We began with a 93-residue minibinder set against a DUF3237 domain-containing protein from Pseudomonadota.

The target: MTYGPDIARIAERFPPAYPQFETALEVLAEVGTTIEVGASPVGHRRIVPITGGWFRGPGLAGIVMPGGADRQLVRADGIRELDAIYELLADDGTVLMVHNRVLIDTTNPPEGEDRYARSVVTVAAPEGPHDWLNRRVLVGTLNSLRPAQPYVFLRFSILS

The starting design: GESASERRLRKILKDSLTEEEIEQVIKKFREFKKAKRNGDSSSEILKALAKALKLARKLFEDKGAPEEVAYAALRVIMRALADDDDDDDDDDD

In silico complex, binder last:
Amino acid sequence: MTYGPDIARIAERFPPAYPQFETALEVLAEVGTTIEVGASPVGHRRIVPITGGWFRGPGLAGIVMPGGADRQLVRADGIRELDAIYELLADDGTVLMVHNRVLIDTTNPPEGEDRYARSVVTVAAPEGPHDWLNRRVLVGTLNSLRPAQPYVFLRFSILS
Amino acid sequence: GESASERRLRKILKDSLTEEEIEQVIKKFREFKKAKRNGDSSSEILKALAKALKLARKLFEDKGAPEEVAYAALRVIMRALADDDDDDDDDDD
Repeated sequence: MTYGPDIARIAERFPPAYPQFETALEVLAEVGTTIEVGASPVGHRRIVPITGGWFRGPGLAGIVMPGGADRQLVRADGIRELDAIYELLADDGTVLMVHNRVLIDTTNPPEGEDRYARSVVTVAAPEGPHDWLNRRVLVGTLNSLRPAQPYVFLRFSILS
Repeated sequence: GESASERRLRKILKDSLTEEEIEQVIKKFREFKKAKRNGDSSSEILKALAKALKLARKLFEDKGAPEEVAYAALRVIMRALADDDDDDDDDDD
């Protein structure tokens, strides 16, 4: 006899609605020289300073404030975890706080890409014209222009 | 007198903007530095910085300035937020 909720029957009540991705912010982050911290019990650690840059979005543009950093872990299995915290200064004086956590896997890249680089992003905005950012789930992609240029391009999309 | 960061900014801008436009950017940059030097609130300092950056960006867009010039100028302005030794209190200027 069956007992407990029937997951197949429950799933029928909620037809799949695939989320859509709408670009919210594009960030061109200027980065400094990588600081090799070294081996740790959880893997090899690195710090990439964030020294400037700029960003754009719908009704929103400005610069990347200096002073942030991307703190990285290279795991023993070769996966890289990036944990970037930095601030954006919009042209209207608003400061946005970014926390971008990227997973990078070079072993099975998506078609047309040289690595899997996907993130979960939080963009915190103060009360005002941009506070809708506080009420959306954001995901991101990352494309490095290094070593030719000291920039990393990030596209943050609303998962709607 | 004109500070080191202001001279650097002027040098970057001179081939892309008119002297009048350069003076507008320098004036906004000075207002930002004055707000920082005076110990105004963080909100007022950041608003002044944002005004300087917005003016510079608008002028670059209007002139079709090369991206390298725009980046270099904006970087000078941004660095002044973090850089305390650009407070030019020298009496020799």

Two binder helices formed the interface. Helix 3 laid leucines against the target's Leu89 and Ile63 and made a salt bridge to its Asp91. Helix 4 covered the target's Trp54 and Gly52 and made another to its Glu30. Every structure and outcome here was computed, with binding judged from predicted complexes rather than measured. Each candidate was built on, and compared with, the best so far, the working design.

## Candidate 1: positions 49 and 53

Leu49Asp and Leu53Phe replaced helix 3 leucines that rested on the target's Leu89 and Ile63, respectively. The pair scored below the starting design. No reliable pose emerged; a buried charge or an oversized ring could have been responsible.

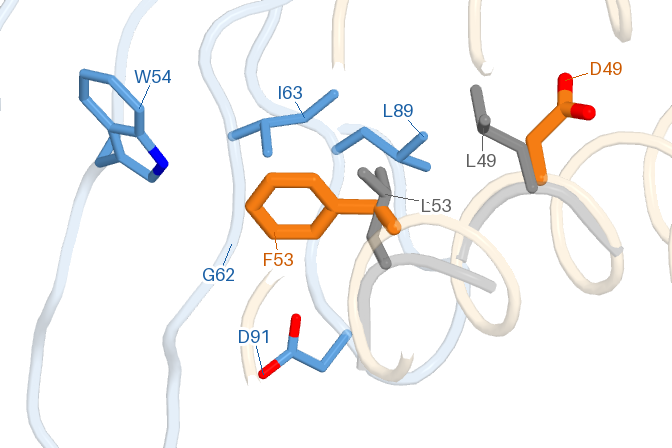
Leu49Asp and Leu53Phe near target Ile63 and Leu89, with old side chains gray, new ones orange and target residues blue. Only one of the repeated predictions is pictured each time, with dashes for its possible hydrogen bonds; the text follows the consensus of the predictions, so the two can differ.

## Candidate 2: position 46

Leu46Val shortened another helix 3 contact with the target's Leu89. It scored below the starting design, and its placement was uncertain. Valine may lack the reach, and it suits helices less well.

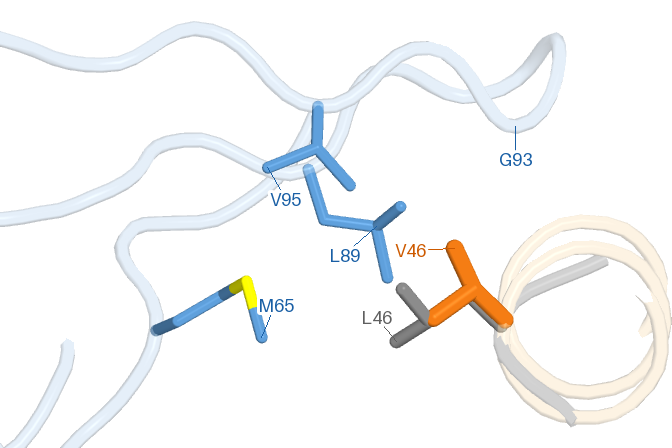
Leu46Val beside target Met65, Leu89 and Val95.

## Candidate 3: position 57

Arg57His replaced the helix 3 arginine that paired with the target's Asp91 and hydrogen-bonded to its Gly62 backbone. The score fell below the starting design's. The complex could not be modelled confidently, perhaps because short, mostly neutral histidine cannot sustain that salt bridge.

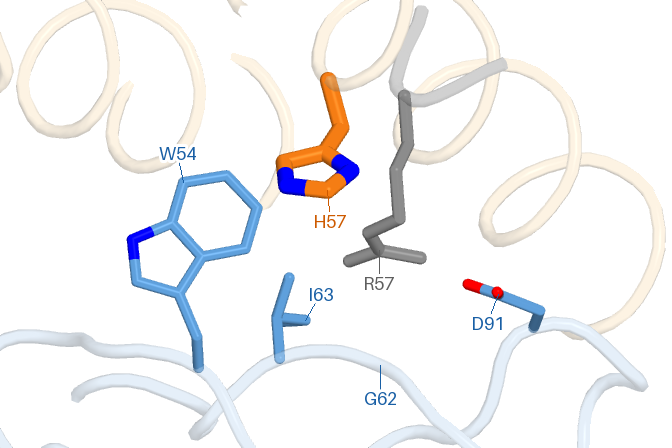
Arg57His near target Gly62 and Asp91.

## Candidate 4: position 46

Leu46Pro again altered the leucine touching the target's Leu89. This scored below the starting design, with no dependable pose. Proline probably both shortened the contact and strained the helix.

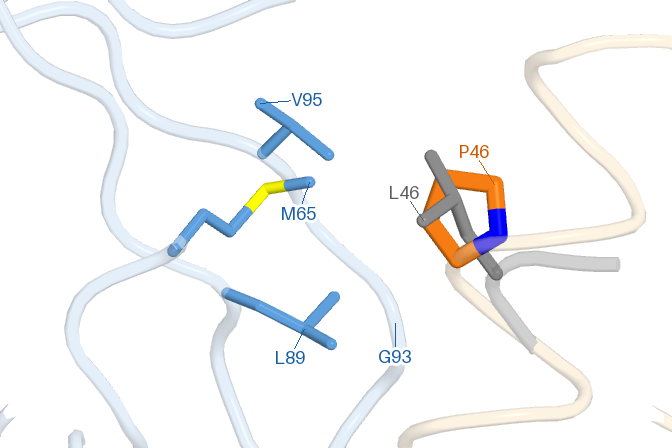
Leu46Pro near target Leu89 and Val95.

## Candidate 5: position 53

Leu53Met put a flexible chain where leucine met the target's Ile63. The two designs scored about level, so leucine stayed. Methionine, similarly hydrophobic, kept that contact, although the binder's Leu74 lost touch with target Trp54.

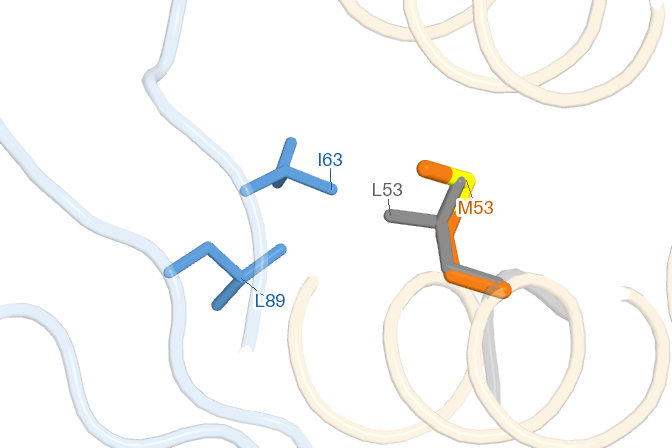
Leu53Met with target Ile63 and Leu89.

## Candidate 6: position 71

Tyr71Arg exchanged the helix 4 ring lying against the target's Trp54. It scored far above the starting design and became the working design. Arginine formed a salt bridge with target Glu30, while the binder's Leu46 gained target Val95. Charge pairing plausibly helped, as might removing a poorly fitting ring.

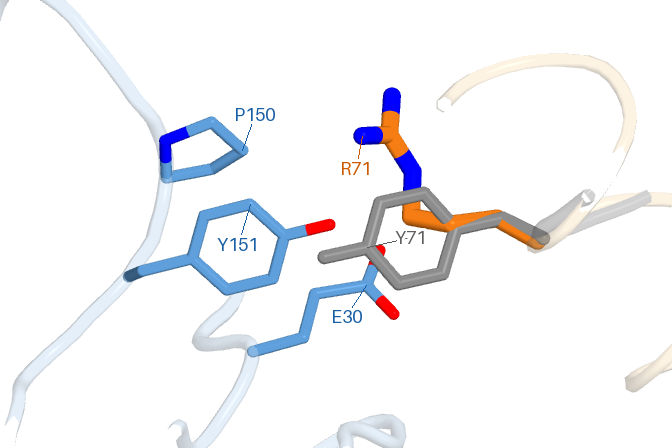
Tyr71Arg near target Glu30 and Tyr151, with the old binder laid onto the new pose.

## Candidate 7: positions 53 and 71

Leu53His and Arg71Ile changed the residues meeting the target's Ile63 and Glu30, respectively. Together they scored below the working design. The pose shifted: histidine hydrogen-bonded to target Trp54, and isoleucine touched Trp54 and Tyr151 but gave up the salt bridge. Neither substitution could be blamed alone.

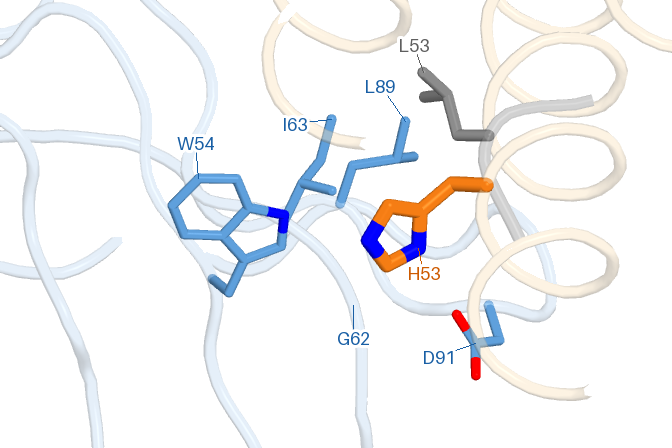
Leu53His among target Trp54, Gly62 and Ile63.

## Candidate 8: position 81

Leu81Tyr enlarged a helix 4 residue that only grazed the target's Met65. The candidate scored above the working design and replaced it. Tyrosine also just brushed Met65, though the binder's Ala50 gained target Leu89. The contacts offered little explanation.

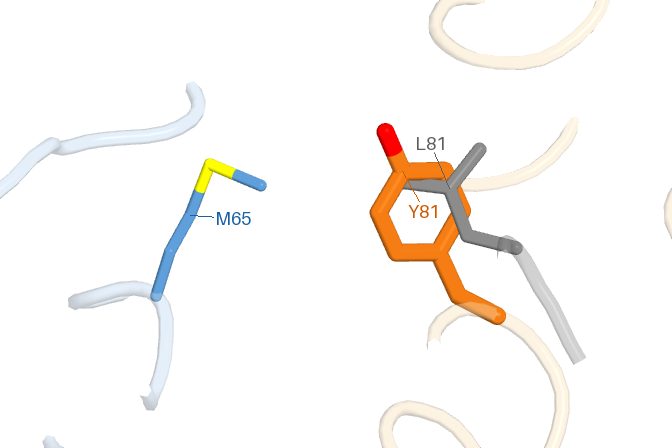
Leu81Tyr beside target Met65.

## Candidate 9: position 78

Met78Leu altered a helix 4 residue that by now rested on the target's Pro66. Its score came in below the working design's. Leucine kept Pro66 and added target Ile63, so lost contacts did not account for the drop.

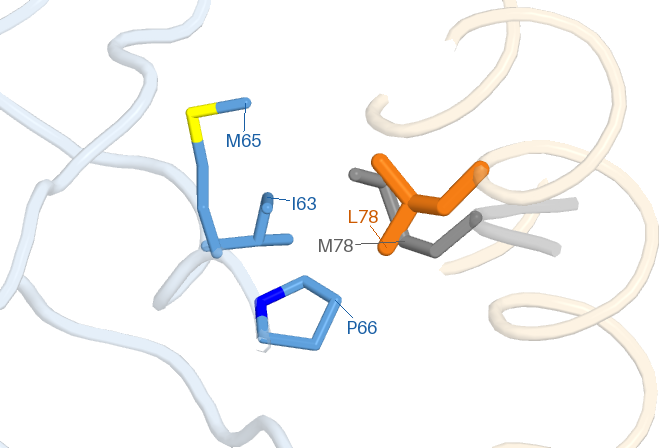
Met78Leu near target Ile63, Met65 and Pro66.

## Candidate 10: positions 71 and 78

Arg71Gly removed the side chain paired with the target's Glu30, and Met78Leu again changed the one on its Pro66. This combination scored far below the working design. Leucine touched Ile63 and Pro66 as before, while glycine scarcely reached target Trp54 and Tyr151. Since Met78Leu alone cost less, emptying position 71 probably deepened the loss.

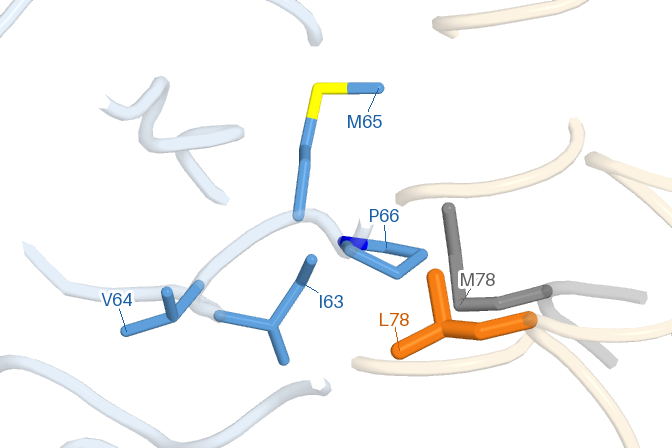
Met78Leu alongside target Ile63 and Pro66.

## Candidate 11: position 82

Ala82Gln lengthened a helix 4 residue with no consistent target contact. Scoring above the working design, it was carried forward. Glutamine made only glancing contact with the target's Pro66, leaving the reason unclear.

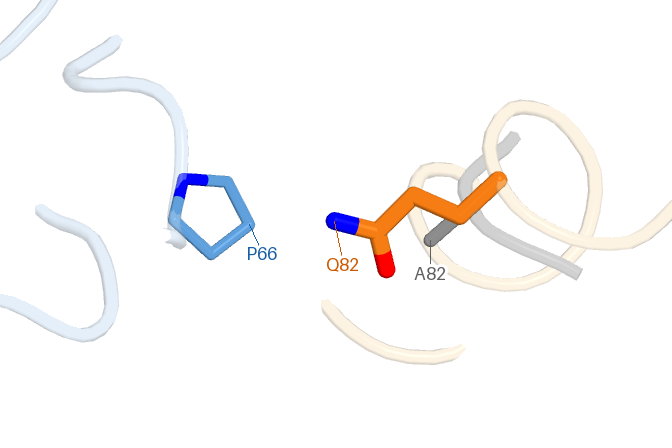
Ala82Gln next to target Pro66.

## Candidate 12: position 71

Arg71Met put a neutral chain in place of the arginine paired with the target's Glu30. It scored above the working design and was kept. Methionine nestled among target Leu28, Glu30, Gly53, Trp54 and Tyr151, and the binder's Ala70 gained a backbone hydrogen bond to Trp54. Filling this largely nonpolar patch apparently outweighed losing the salt bridge and a hydrogen bond from binder Glu67 to Tyr151.

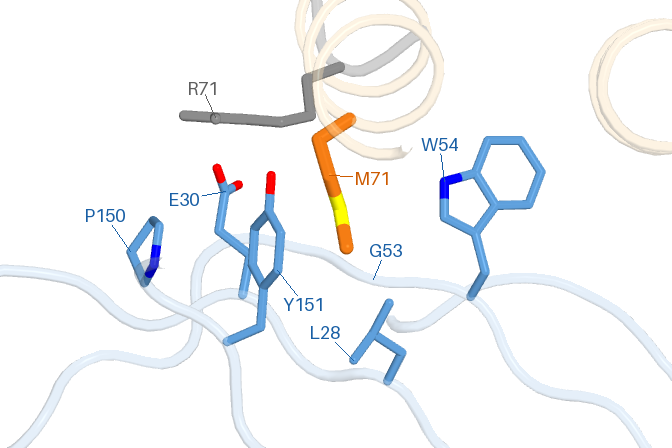
Arg71Met among target Leu28, Glu30, Trp54 and Tyr151.

## Candidate 13: position 50

Ala50Tyr put a ring where a helix 3 methyl group met the target's Leu89 and Asp91. The result scored far below the working design. No trustworthy pose was found, suggesting too little room for tyrosine.

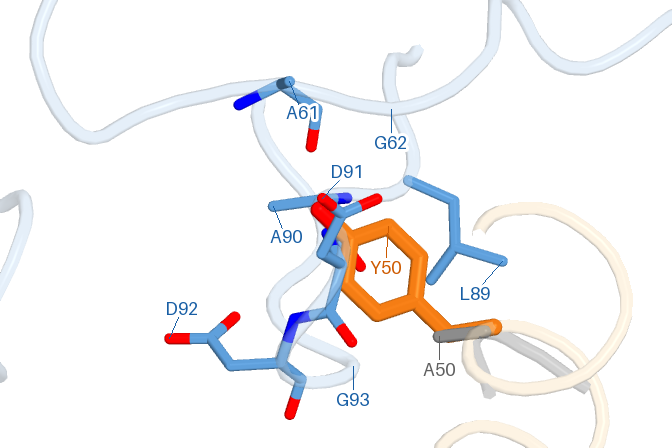
Ala50Tyr near target Leu89 and Asp91, with the variant laid onto the earlier design's pose.

## Candidate 14: positions 50 and 54

Ala50Asp and Lys54Gly changed two helix 3 residues touching the target's Asp91, with the alanine also touching its Leu89. They scored far below the working design, and the binder's position became uncertain. Aspartate may have repelled Asp91, while glycine removed a positive neighbour and could have loosened the helix; these effects were not separated.

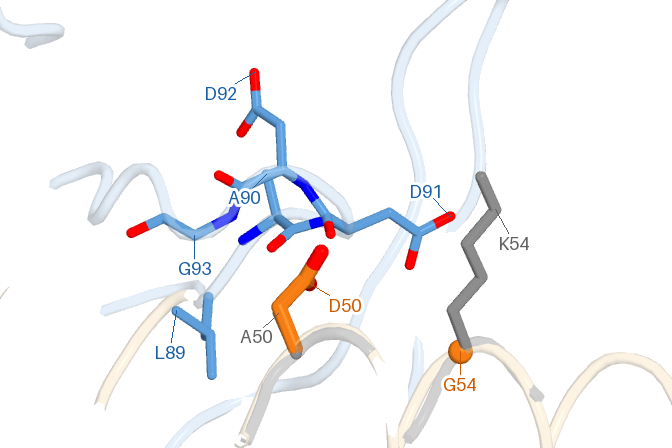
Ala50Asp and Lys54Gly near target Leu89 and Asp91, with the variant laid onto the earlier design's pose.

## Candidate 15: position 46

Leu46Trp brought a bulky ring to the leucine's place against the target's Leu89. The score landed far below the working design's, without a credible pose. Alongside valine and proline, this suggested a site particular about shape.

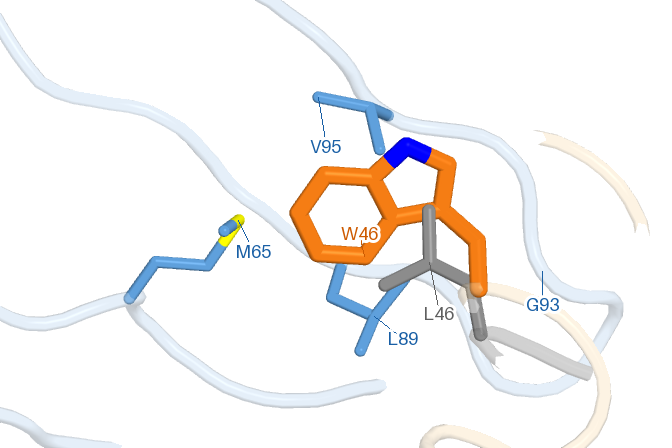
Leu46Trp near target Met65, Leu89 and Val95.

## Candidate 16: positions 53 and 78

Leu53Ala trimmed a side chain now touching the target's Trp54 and Ile63, while Met78Leu changed the one on its Pro66. The pair scored above the working design and took its place. Both positions kept their partners, and the binder's Leu49 gained target Ile63 and Met65, although Met71 lost target Glu30. Alanine may have let helix 3 settle closer. Met78Leu alone had hurt an earlier design, but neither substitution was isolated in this one.

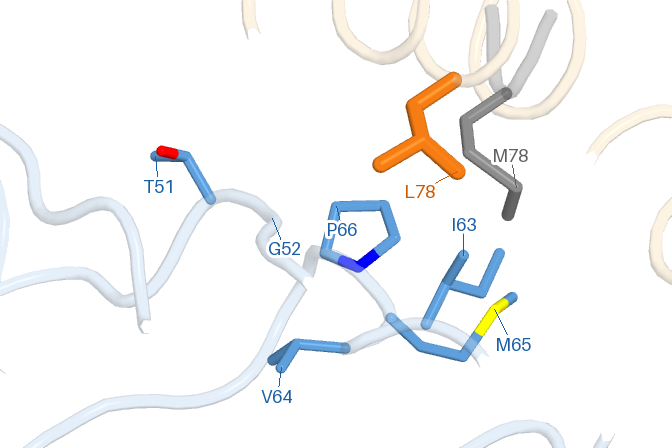
Met78Leu near target Ile63, Met65 and Pro66.

## Candidate 17: position 47

Lys47His replaced a helix 3 lysine that skimmed the target's Asp92 and Gly93. It scored about even with the working design and was not adopted. Histidine hydrogen-bonded to the Asp92 backbone and leaned on Gly93, perhaps gaining little because such bonds compete with water.

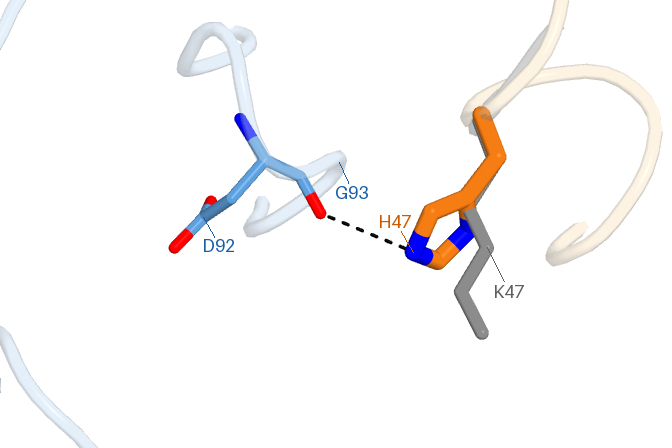
Lys47His beside target Asp92 and Gly93.

## The final design and its lessons

The best design was candidate 16, carrying Leu53Ala, Tyr71Met, Met78Leu, Leu81Tyr and Ala82Gln. It scored far above the start, with a confidently predicted interface.

Its sequence: GESASERRLRKILKDSLTEEEIEQVIKKFREFKKAKRNGDSSSEILKALAKAAKLARKLFEDKGAPEEVAMAALRVILRAYQDDDDDDDDDDD

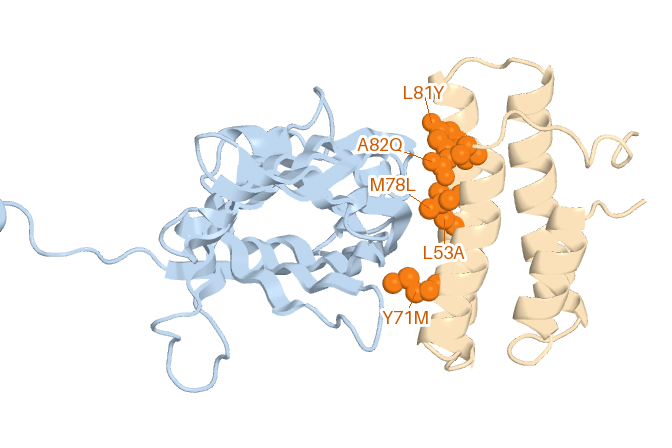
The whole final complex, with the target pale blue, the binder pale orange and side chains differing from the start as orange spheres.

So what did this target want? On binder helix 3, the predictions favored leucines at 46 and 49 against target Leu89, alanine at 50, and Lys54 and Arg57 beside target Asp91. Alanine at 53 did well over target Trp54 and Ile63 when paired with Leu78.

On helix 4, they favored a long, flexible side chain at 71, with methionine best of those tried, filling the patch around target Leu28, Trp54 and Tyr151. Binder Ala70 and Leu74 also met Trp54, and Arg75 paired with target Glu30, though none was varied. Leu78, Tyr81 and Gln82 covered target Met65 and Pro66.

The predictions argued against large rings at binder positions 46 and 50, valine or proline at 46, and histidine at 57. Less certainly, because they came in pairs, they also disfavored aspartate at 49 or 50 and glycine at 54 or 71.